Q: What are the sequences?

A: The target, an SRPBCC family protein from the Terrabacteria group: MVNYKISMDINKPINEVVSLYTNLGRMTEWEPGLKEIIETKGKLFNTGSEGVLVFHYQNQEMRMKTFVESNQLPKQITIIYEMMGTWNRCVNNFKQVNAITVWEMNVEFRFSKPTETPKEKFIEQTTSGMKLFKAFVEQN

The starting nanobody: EVQLVESGGGLVQAGGSLRLSCVASGIDDSSFFMAWYRQPPGNERDWVATILFNSTKYADSVKGRFTVSRDNAKNTLYLQMNSLEPEDTATYYCWDFFARIWGQGTLVTVSS

Structure prediction before any mutation:
């Protein structure tokens, strides 16, 4: 089990940030390799909804199950992801400070098989993905 | 900066076995999410297998014959290839999903 927090400022107001974070039609613009989002229960990102994120990388399709544990936006949304024996719970907190949004992600990973991967690698990967979303929002 | 170097290719008879290695170096702690691809002569690169932490997934064409493993101490990804067929002839590449880089490739030729 791996746990960590990452905080990042986004130079846009909270409603713009949250609107883009939950915009299914635009997720392919900032999530590399994402090709399709399939809603399997309810409507994403309502609390209790489920979906599948379909990624294509170099002729490989990868499917990530998505479950919205709780939607309390604009303040918080909690999403659980599952792919290839990896379970990942992300608690996204958003707070407006003046004209910017402070985004804090609390991340938990669980594995079907133990891993020796250092925590720093998970932090690096999560930070990289957060930077892509930040750049996307700030350029709109 | 991460570099990937594949090795272990060569000429092998059909039915034989070969183990490929992919060594990651540089600032290179990103080896937890990697894959093997292969490029048959005159064709595009095809996916062979993926490893995410300790979980693996294989293309149907290689299931039961190929095994991916990793030695984290050596920062090395392995591909054990058994029951090789002429159709397995290709240049084999490792891919790092996080760093988004390829190695230079290692040629495997399977003769009948």
């Amino acid at each position: 089990m791996v746990n960590y927090k990452i905080s990042m400022d986004i130079n846009k107001p909270i409603n713009e940030v949250v609107s883009l974070y939950t915009n299914l039609g635009r997720m392919t613009e900032w999530e590399p390799g994402l090709k399709e989002i399939i809603e399997t229960k309810g409507k994403l990102f309502n609390t209790g909804s489920e979906g599948v994120l379909v990624f294509h990388y170099q002729n490989q399709e990868m499917r990530m199950k998505t479950f919205v544990e709780s939607n309390q936006l604009p303040k918080q949304i909690t999403i659980i992801y599952e792919m290839m024996g990896t379970w990942n719970r992300c608690v996204n907190n958003f707070k407006q400070v003046n004209a910017i949004t402070v985004w804090e992600m609390n991340v938990e990973f669980r594995f079907s098989k133990p891993t020796e991967t250092p925590k720093e690698k998970f932090i690096e990967q999560t930070t990289s993905g957060m930077k892509l979303f930040k750049a996307f929002v700030e350029q709109n | 900066e991460v570099q990937l170097v594949e090795s272990g290719g060569g000429l092998v008879q059909a039915g034989g076995s070969l183990r490929l290695s992919c060594v990651a170096s540089g600032i290179d702690d990103s080896s937890f999410f990697m894959a093997w691809y292969r490029q048959p002569p005159g064709n595009e690169r095809d996916w062979v297998a993926t490893i995410l932490f300790n979980s693996t997934k294989y293309a149907d064409s290689v299931k039961g014959r190929f095994t991916v493993s990793r030695d984290n101490a050596k920062n090395t990804l392995y591909l054990q290839m058994n029951s090789l067929e002429p159709e397995d002839t290709a240049t084999y590449y490792c891919w790092d999903f996080f760093a988004r880089i390829w190695g230079q490739g290692t040629l495997v030729t399977v003769s009948s």

Each chain is numbered sequentially, without an antibody numbering scheme. All structures and binding effects here are predictions, not measurements.

Q: What is the site like?

A: It includes the target's Y57–M62 stretch, a methionine-rich turn at M83–T86, the F111–P118 segment and a helix bearing K121, F122 and Q125.

Q: What does F98Y+R100S do?

A: In the binder's CDR3, F98 rests against target Q125 and S128, and R100 against target P32. Computed binding stays about level, so the parent sequence stands. Y98 hydrogen-bonds to Q125 while S100 makes no lasting contact, perhaps an even trade.

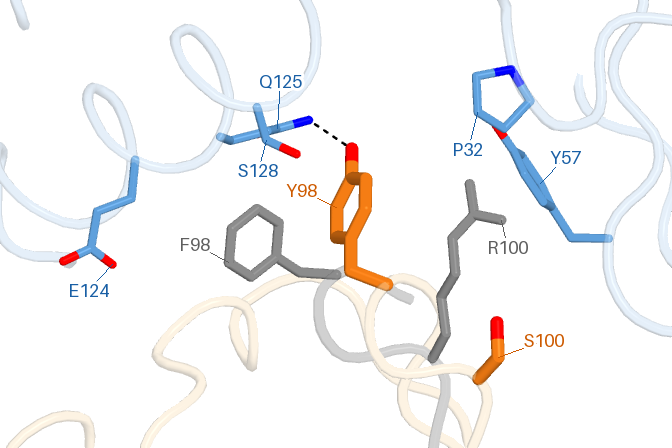
F98Y+R100S near target P32, Q125 and S128, with old side chains gray, new ones orange and target residues blue. Each close-up shows one of several predicted models, with close polar atoms joined by dashes; a bond that most other predictions lack is treated as absent in the text.

Q: And F33I+L52Q?

A: F33 in CDR1 touches target M62, and L52 in CDR2 touches target M84. The mutant is predicted to impair binding severely. It has no reliable modelled pose, but shrinking one side chain and making the other polar plausibly weakens packing against these methionines.

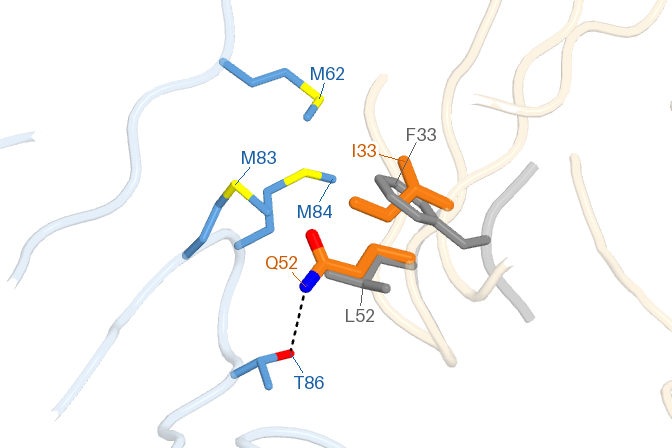
F33I+L52Q beside target M62, M83 and M84.

Q: What about D29Y+F98L?

A: D29 in CDR1 only grazes target K121, while F98 meets target Q125 and S128. Computed binding goes up, and this becomes the parent sequence. L98 keeps Q125, Y29 finds no stable partner, and hydrogen bonds to target Q60 disappear, so the contacts don't explain the gain.

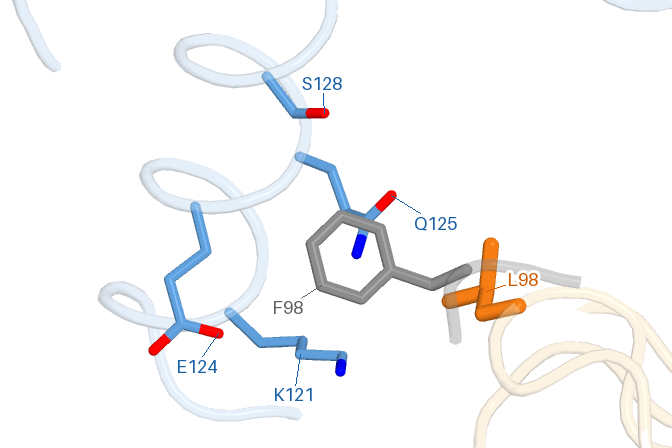
F98L beside target K121, Q125 and S128.

Q: How does F32W+W95T fare?

A: Binder F32 lies against target T117, K121 and Q125, and W95 in CDR3 against target Q58. Predicted binding hardly moves, and neither mutation is kept. W32 retains only Q125, while T95 hydrogen-bonds to Q58, possibly offsetting lost packing.

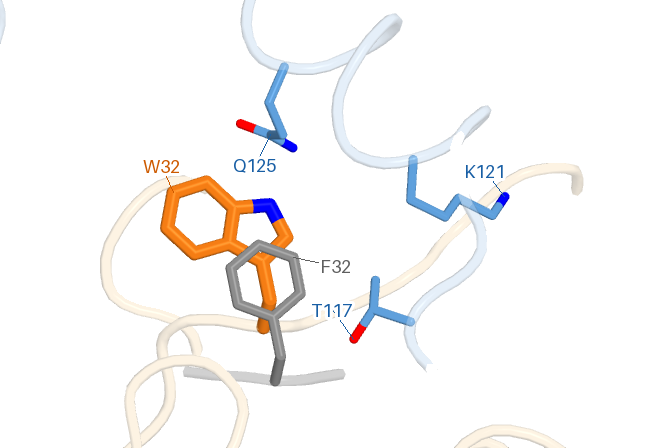
F32W beside target T117, K121 and Q125.

Q: What happens with T50I+L52W+F53Y+S55A?

A: All sit in CDR2. T50 and L52 touch target M84, F53 nestles among target T86, F111, T115, T117 and F122, and S55 hydrogen-bonds to target S112 and the M84 backbone. Together the mutations are predicted to destabilize the complex and are dropped. W52 reaches more surface, but Y53 loses the threonines and A55 has no hydroxyl for hydrogen bonding, which may cost more.

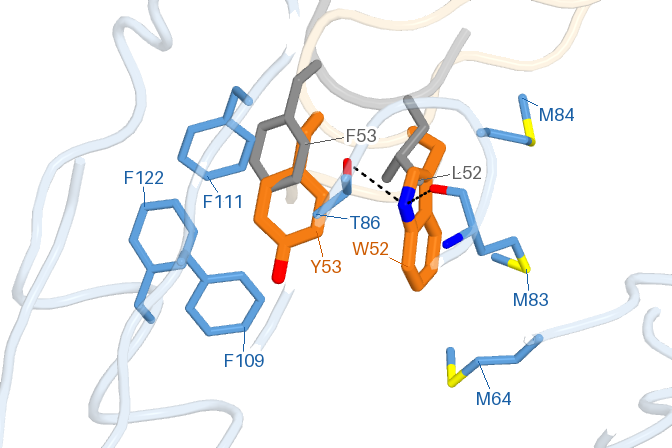
L52W+F53Y among target M83, M84, F111 and F122.

Q: And S30N+L52F+N54G+A99D?

A: S30 touches target P118, L52 touches target M84, and N54 meets target K113 and hydrogen-bonds to the P114 backbone. A99 has no regular partner. This mutant is predicted to improve binding and becomes the parent sequence. F52 spreads across target M83, M84 and T86, while N30 keeps P118, G54 makes only glancing contact and D99 nothing steady. Broader aromatic packing is a plausible reason, though no mutation is isolated.

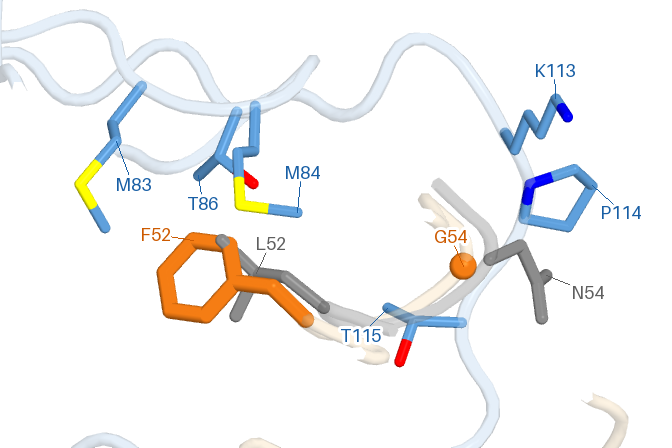
L52F+N54G near target M83, M84, T86, K113 and P114.

Q: What does F53L+G54S do?

A: F53 sits in the pocket around target F111 and F122, and G54 brushes target K113 and P114. Computed binding is essentially unchanged, and the parent sequence stays. L53 keeps the same neighbours and S54 hydrogen-bonds to the P114 backbone. The pocket apparently accepts a nonpolar side chain without a ring.

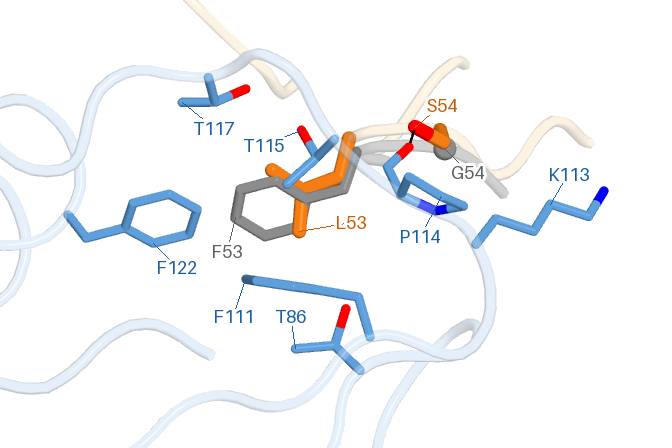
F53L+G54S beside target F111, K113, P114 and F122.

Q: What about F32P+T56V?

A: Binder F32 now contacts target K121 and Q125, and T56 in CDR2 skims target M84. The pair is predicted to stabilize the complex, giving a new parent sequence. V56 remains peripheral, but the proline meets target T117, binder Y29 settles against target P118 and K121, and N30 hydrogen-bonds to target E116. Proline restricts the backbone and may hold CDR1 in a suitable shape.

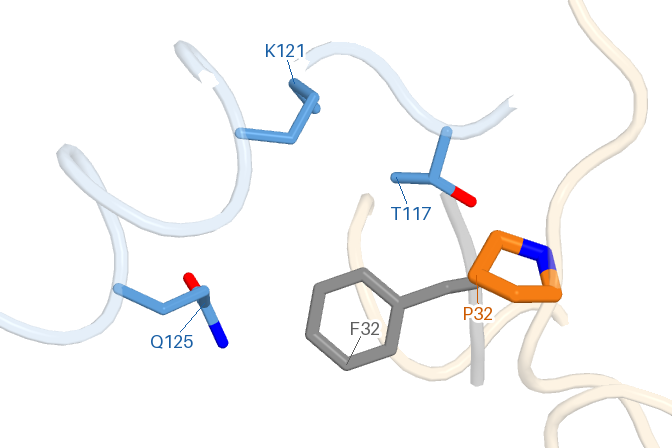
F32P beside target T117, K121 and Q125.

Q: How does F97V+R100K fare?

A: F97 in CDR3 leans on target Y57, while R100 by now has no lasting contact. Computed binding goes down, so both mutations are discarded. V97 still reaches Y57 and K100 stays free, but the CDR1 contacts of Y29 and N30 vanish. Valine may offer less support than a ring.

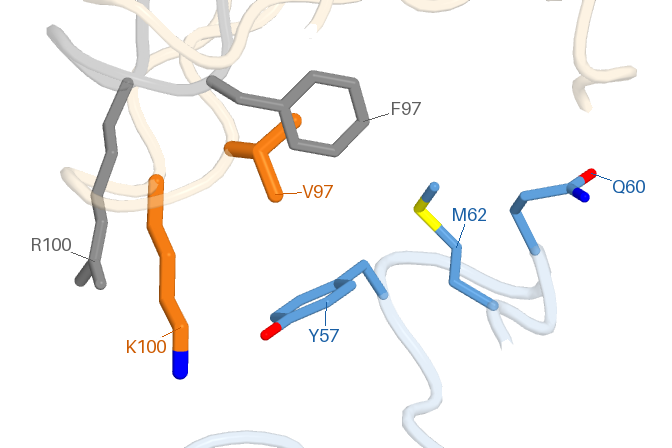
F97V+R100K near target Y57, Q60 and M62.

Q: And Y29S+F53Q?

A: Y29 covers target P118 and K121, and F53 contacts target F111, T115 and F122. Computed binding drops sharply, and the mutant is set aside. S29 loses its hold, and Q53 hydrogen-bonds to target T115 and T117. Those bonds probably cannot repay the lost tyrosine packing and a polar amide placed between phenylalanines.

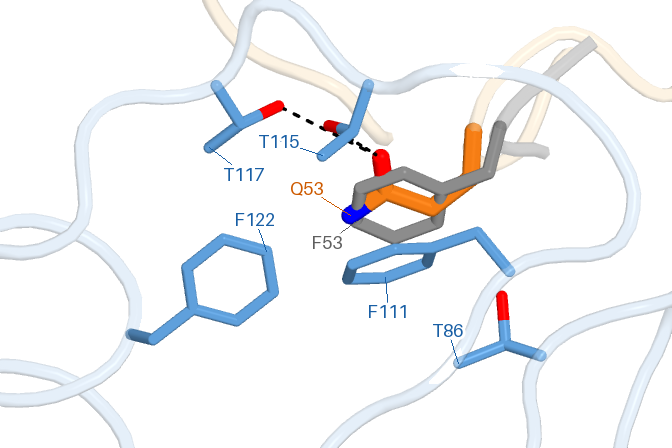
F53Q among target F111, T115, T117 and F122.

Q: What happens with F52I+F97E?

A: F52 spans target M83, M84 and T86, and F97 rests on target Y57. This pair is predicted to destabilize the complex greatly and is not kept. I52 holds only M84, E97 stays against Y57, and binder F33 loses target M62. Reduced packing and a charge against an aromatic face could both contribute.

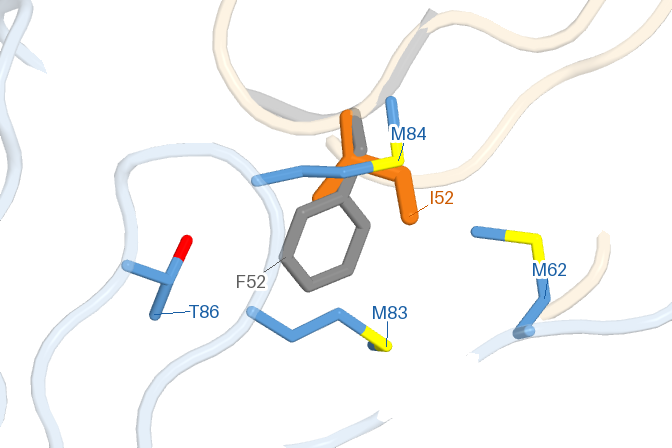
F52I beside target M83, M84 and T86.

Q: What about T50Y+F52I+G54D+S55N?

A: T50 hydrogen-bonds to target Q60, F52 covers the methionine turn, G54's backbone bonds to target K113, and S55 bonds to the target's M84 backbone. Computed binding falls steeply, leaving the parent sequence in place. The pose shifts: Y50 moves to target M62 and M84, I52 loses T86, D54 bonds to target T115, and N55 keeps the M84 bond. Several CDR1 contacts go, suggesting that the bulkier loop displaces the binder.

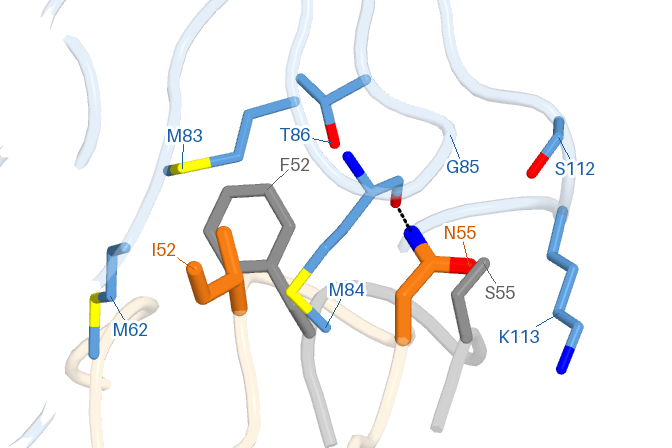
F52I+S55N near target M83, M84, T86 and S112.

Q: How does N30Y+K57N fare?

A: N30 hydrogen-bonds to target E116, and binder K57 in CDR2 to the target's E61 backbone. The mutant is predicted to impair binding and is dropped. Y30 lies against E116 and bonds through its backbone to target T117, while N57 touches target M84. Losing both original hydrogen bonds may be the cause.

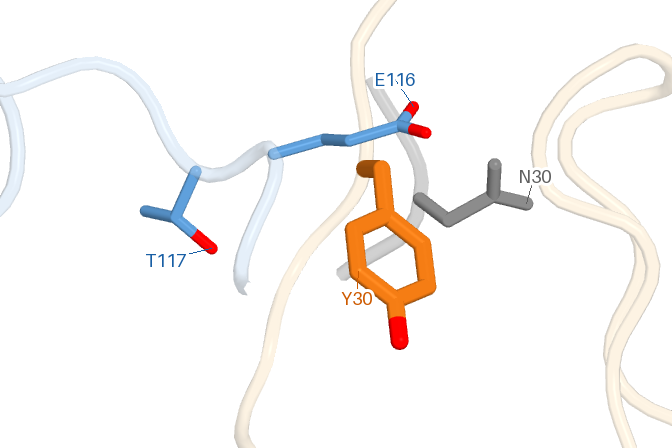
N30Y beside target E116 and T117.

Q: And S55Y+D99K?

A: S55 bonds to the target's M84 backbone, and D99 in this parent sequence forms a salt bridge with target K121. Computed binding goes down a long way, so neither mutation stays. Y55 touches target M84 and G85 without the hydrogen bond, K99 has no partner, and the Y29 and N30 contacts disappear. Crowding at the turn and repulsion between lysines are both plausible.

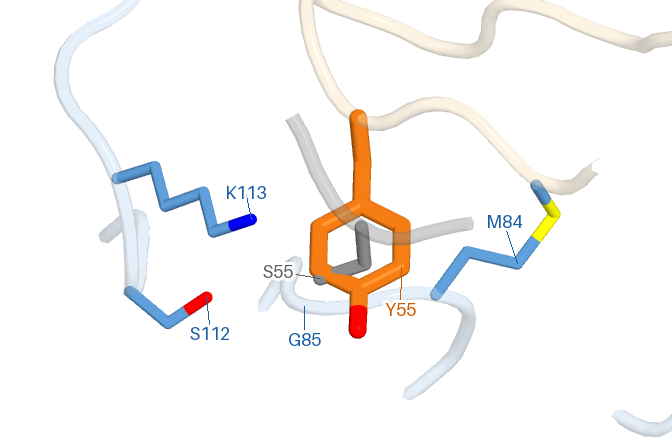
S55Y beside target M84, G85 and S112.

Q: What does F52L+F97V do?

A: F52 lies across target M83, M84 and T86, and F97 against target Y57. The mutations are predicted to destabilize the complex and are not adopted. L52 loses T86, V97 keeps Y57, and Y29 and N30 again let go. Because F97V also appears in another weaker mutant, F52L cannot be blamed separately.

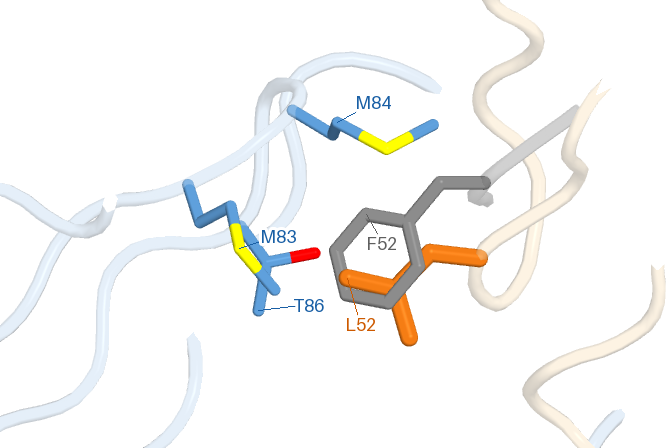
F52L beside target M83, M84 and T86.

Q: Which design is best overall?

A: The one carrying D29Y+S30N+F32P+L52F+N54G+T56V+F98L+A99D, with a confidently modelled interface and computed binding far above the start: EVQLVESGGGLVQAGGSLRLSCVASGIDYNSPFMAWYRQPPGNERDWVATIFFGSVKYADSVKGRFTVSRDNAKNTLYLQMNSLEPEDTATYYCWDFLDRIWGQGTLVTVSS

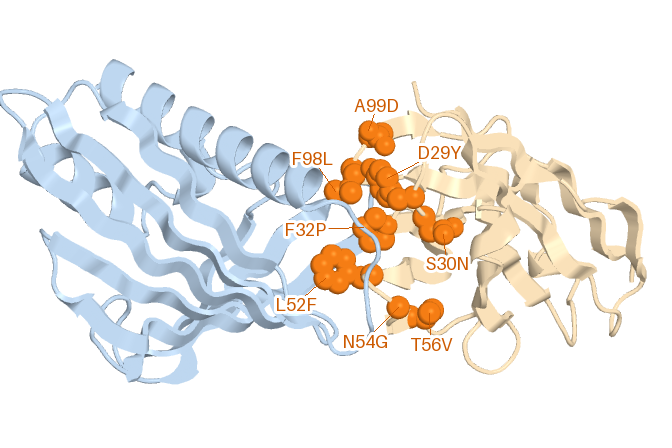
The final complex, with the target pale blue, the binder pale orange and side chains that differ from the start as orange spheres.

Q: What does this target want from a binder?

A: The predictions favor nonpolar packing edged by hydrogen bonds, although mutations come in groups and individual roles are inferred. They favor phenylalanine at binder 52 over the target's methionine turn, phenylalanine or leucine at 53 between target F111 and F122, and rings at 33 and 97 against target M62 and Y57. Around these, small T50 and S55 bond to target Q60 and the M84 backbone, and binder K57 to the target's E61 backbone. In CDR1, proline at 32 accompanies Y29 packing against target P118 and N30 bonding to target E116, while an acid at 99 complements target K121.

They disfavor combinations that put glutamine at 52 or 53, shrink or charge 97, add bulk at 50 or 55, or make 99 positive. New hydrogen bonds alone do not reliably raise computed binding.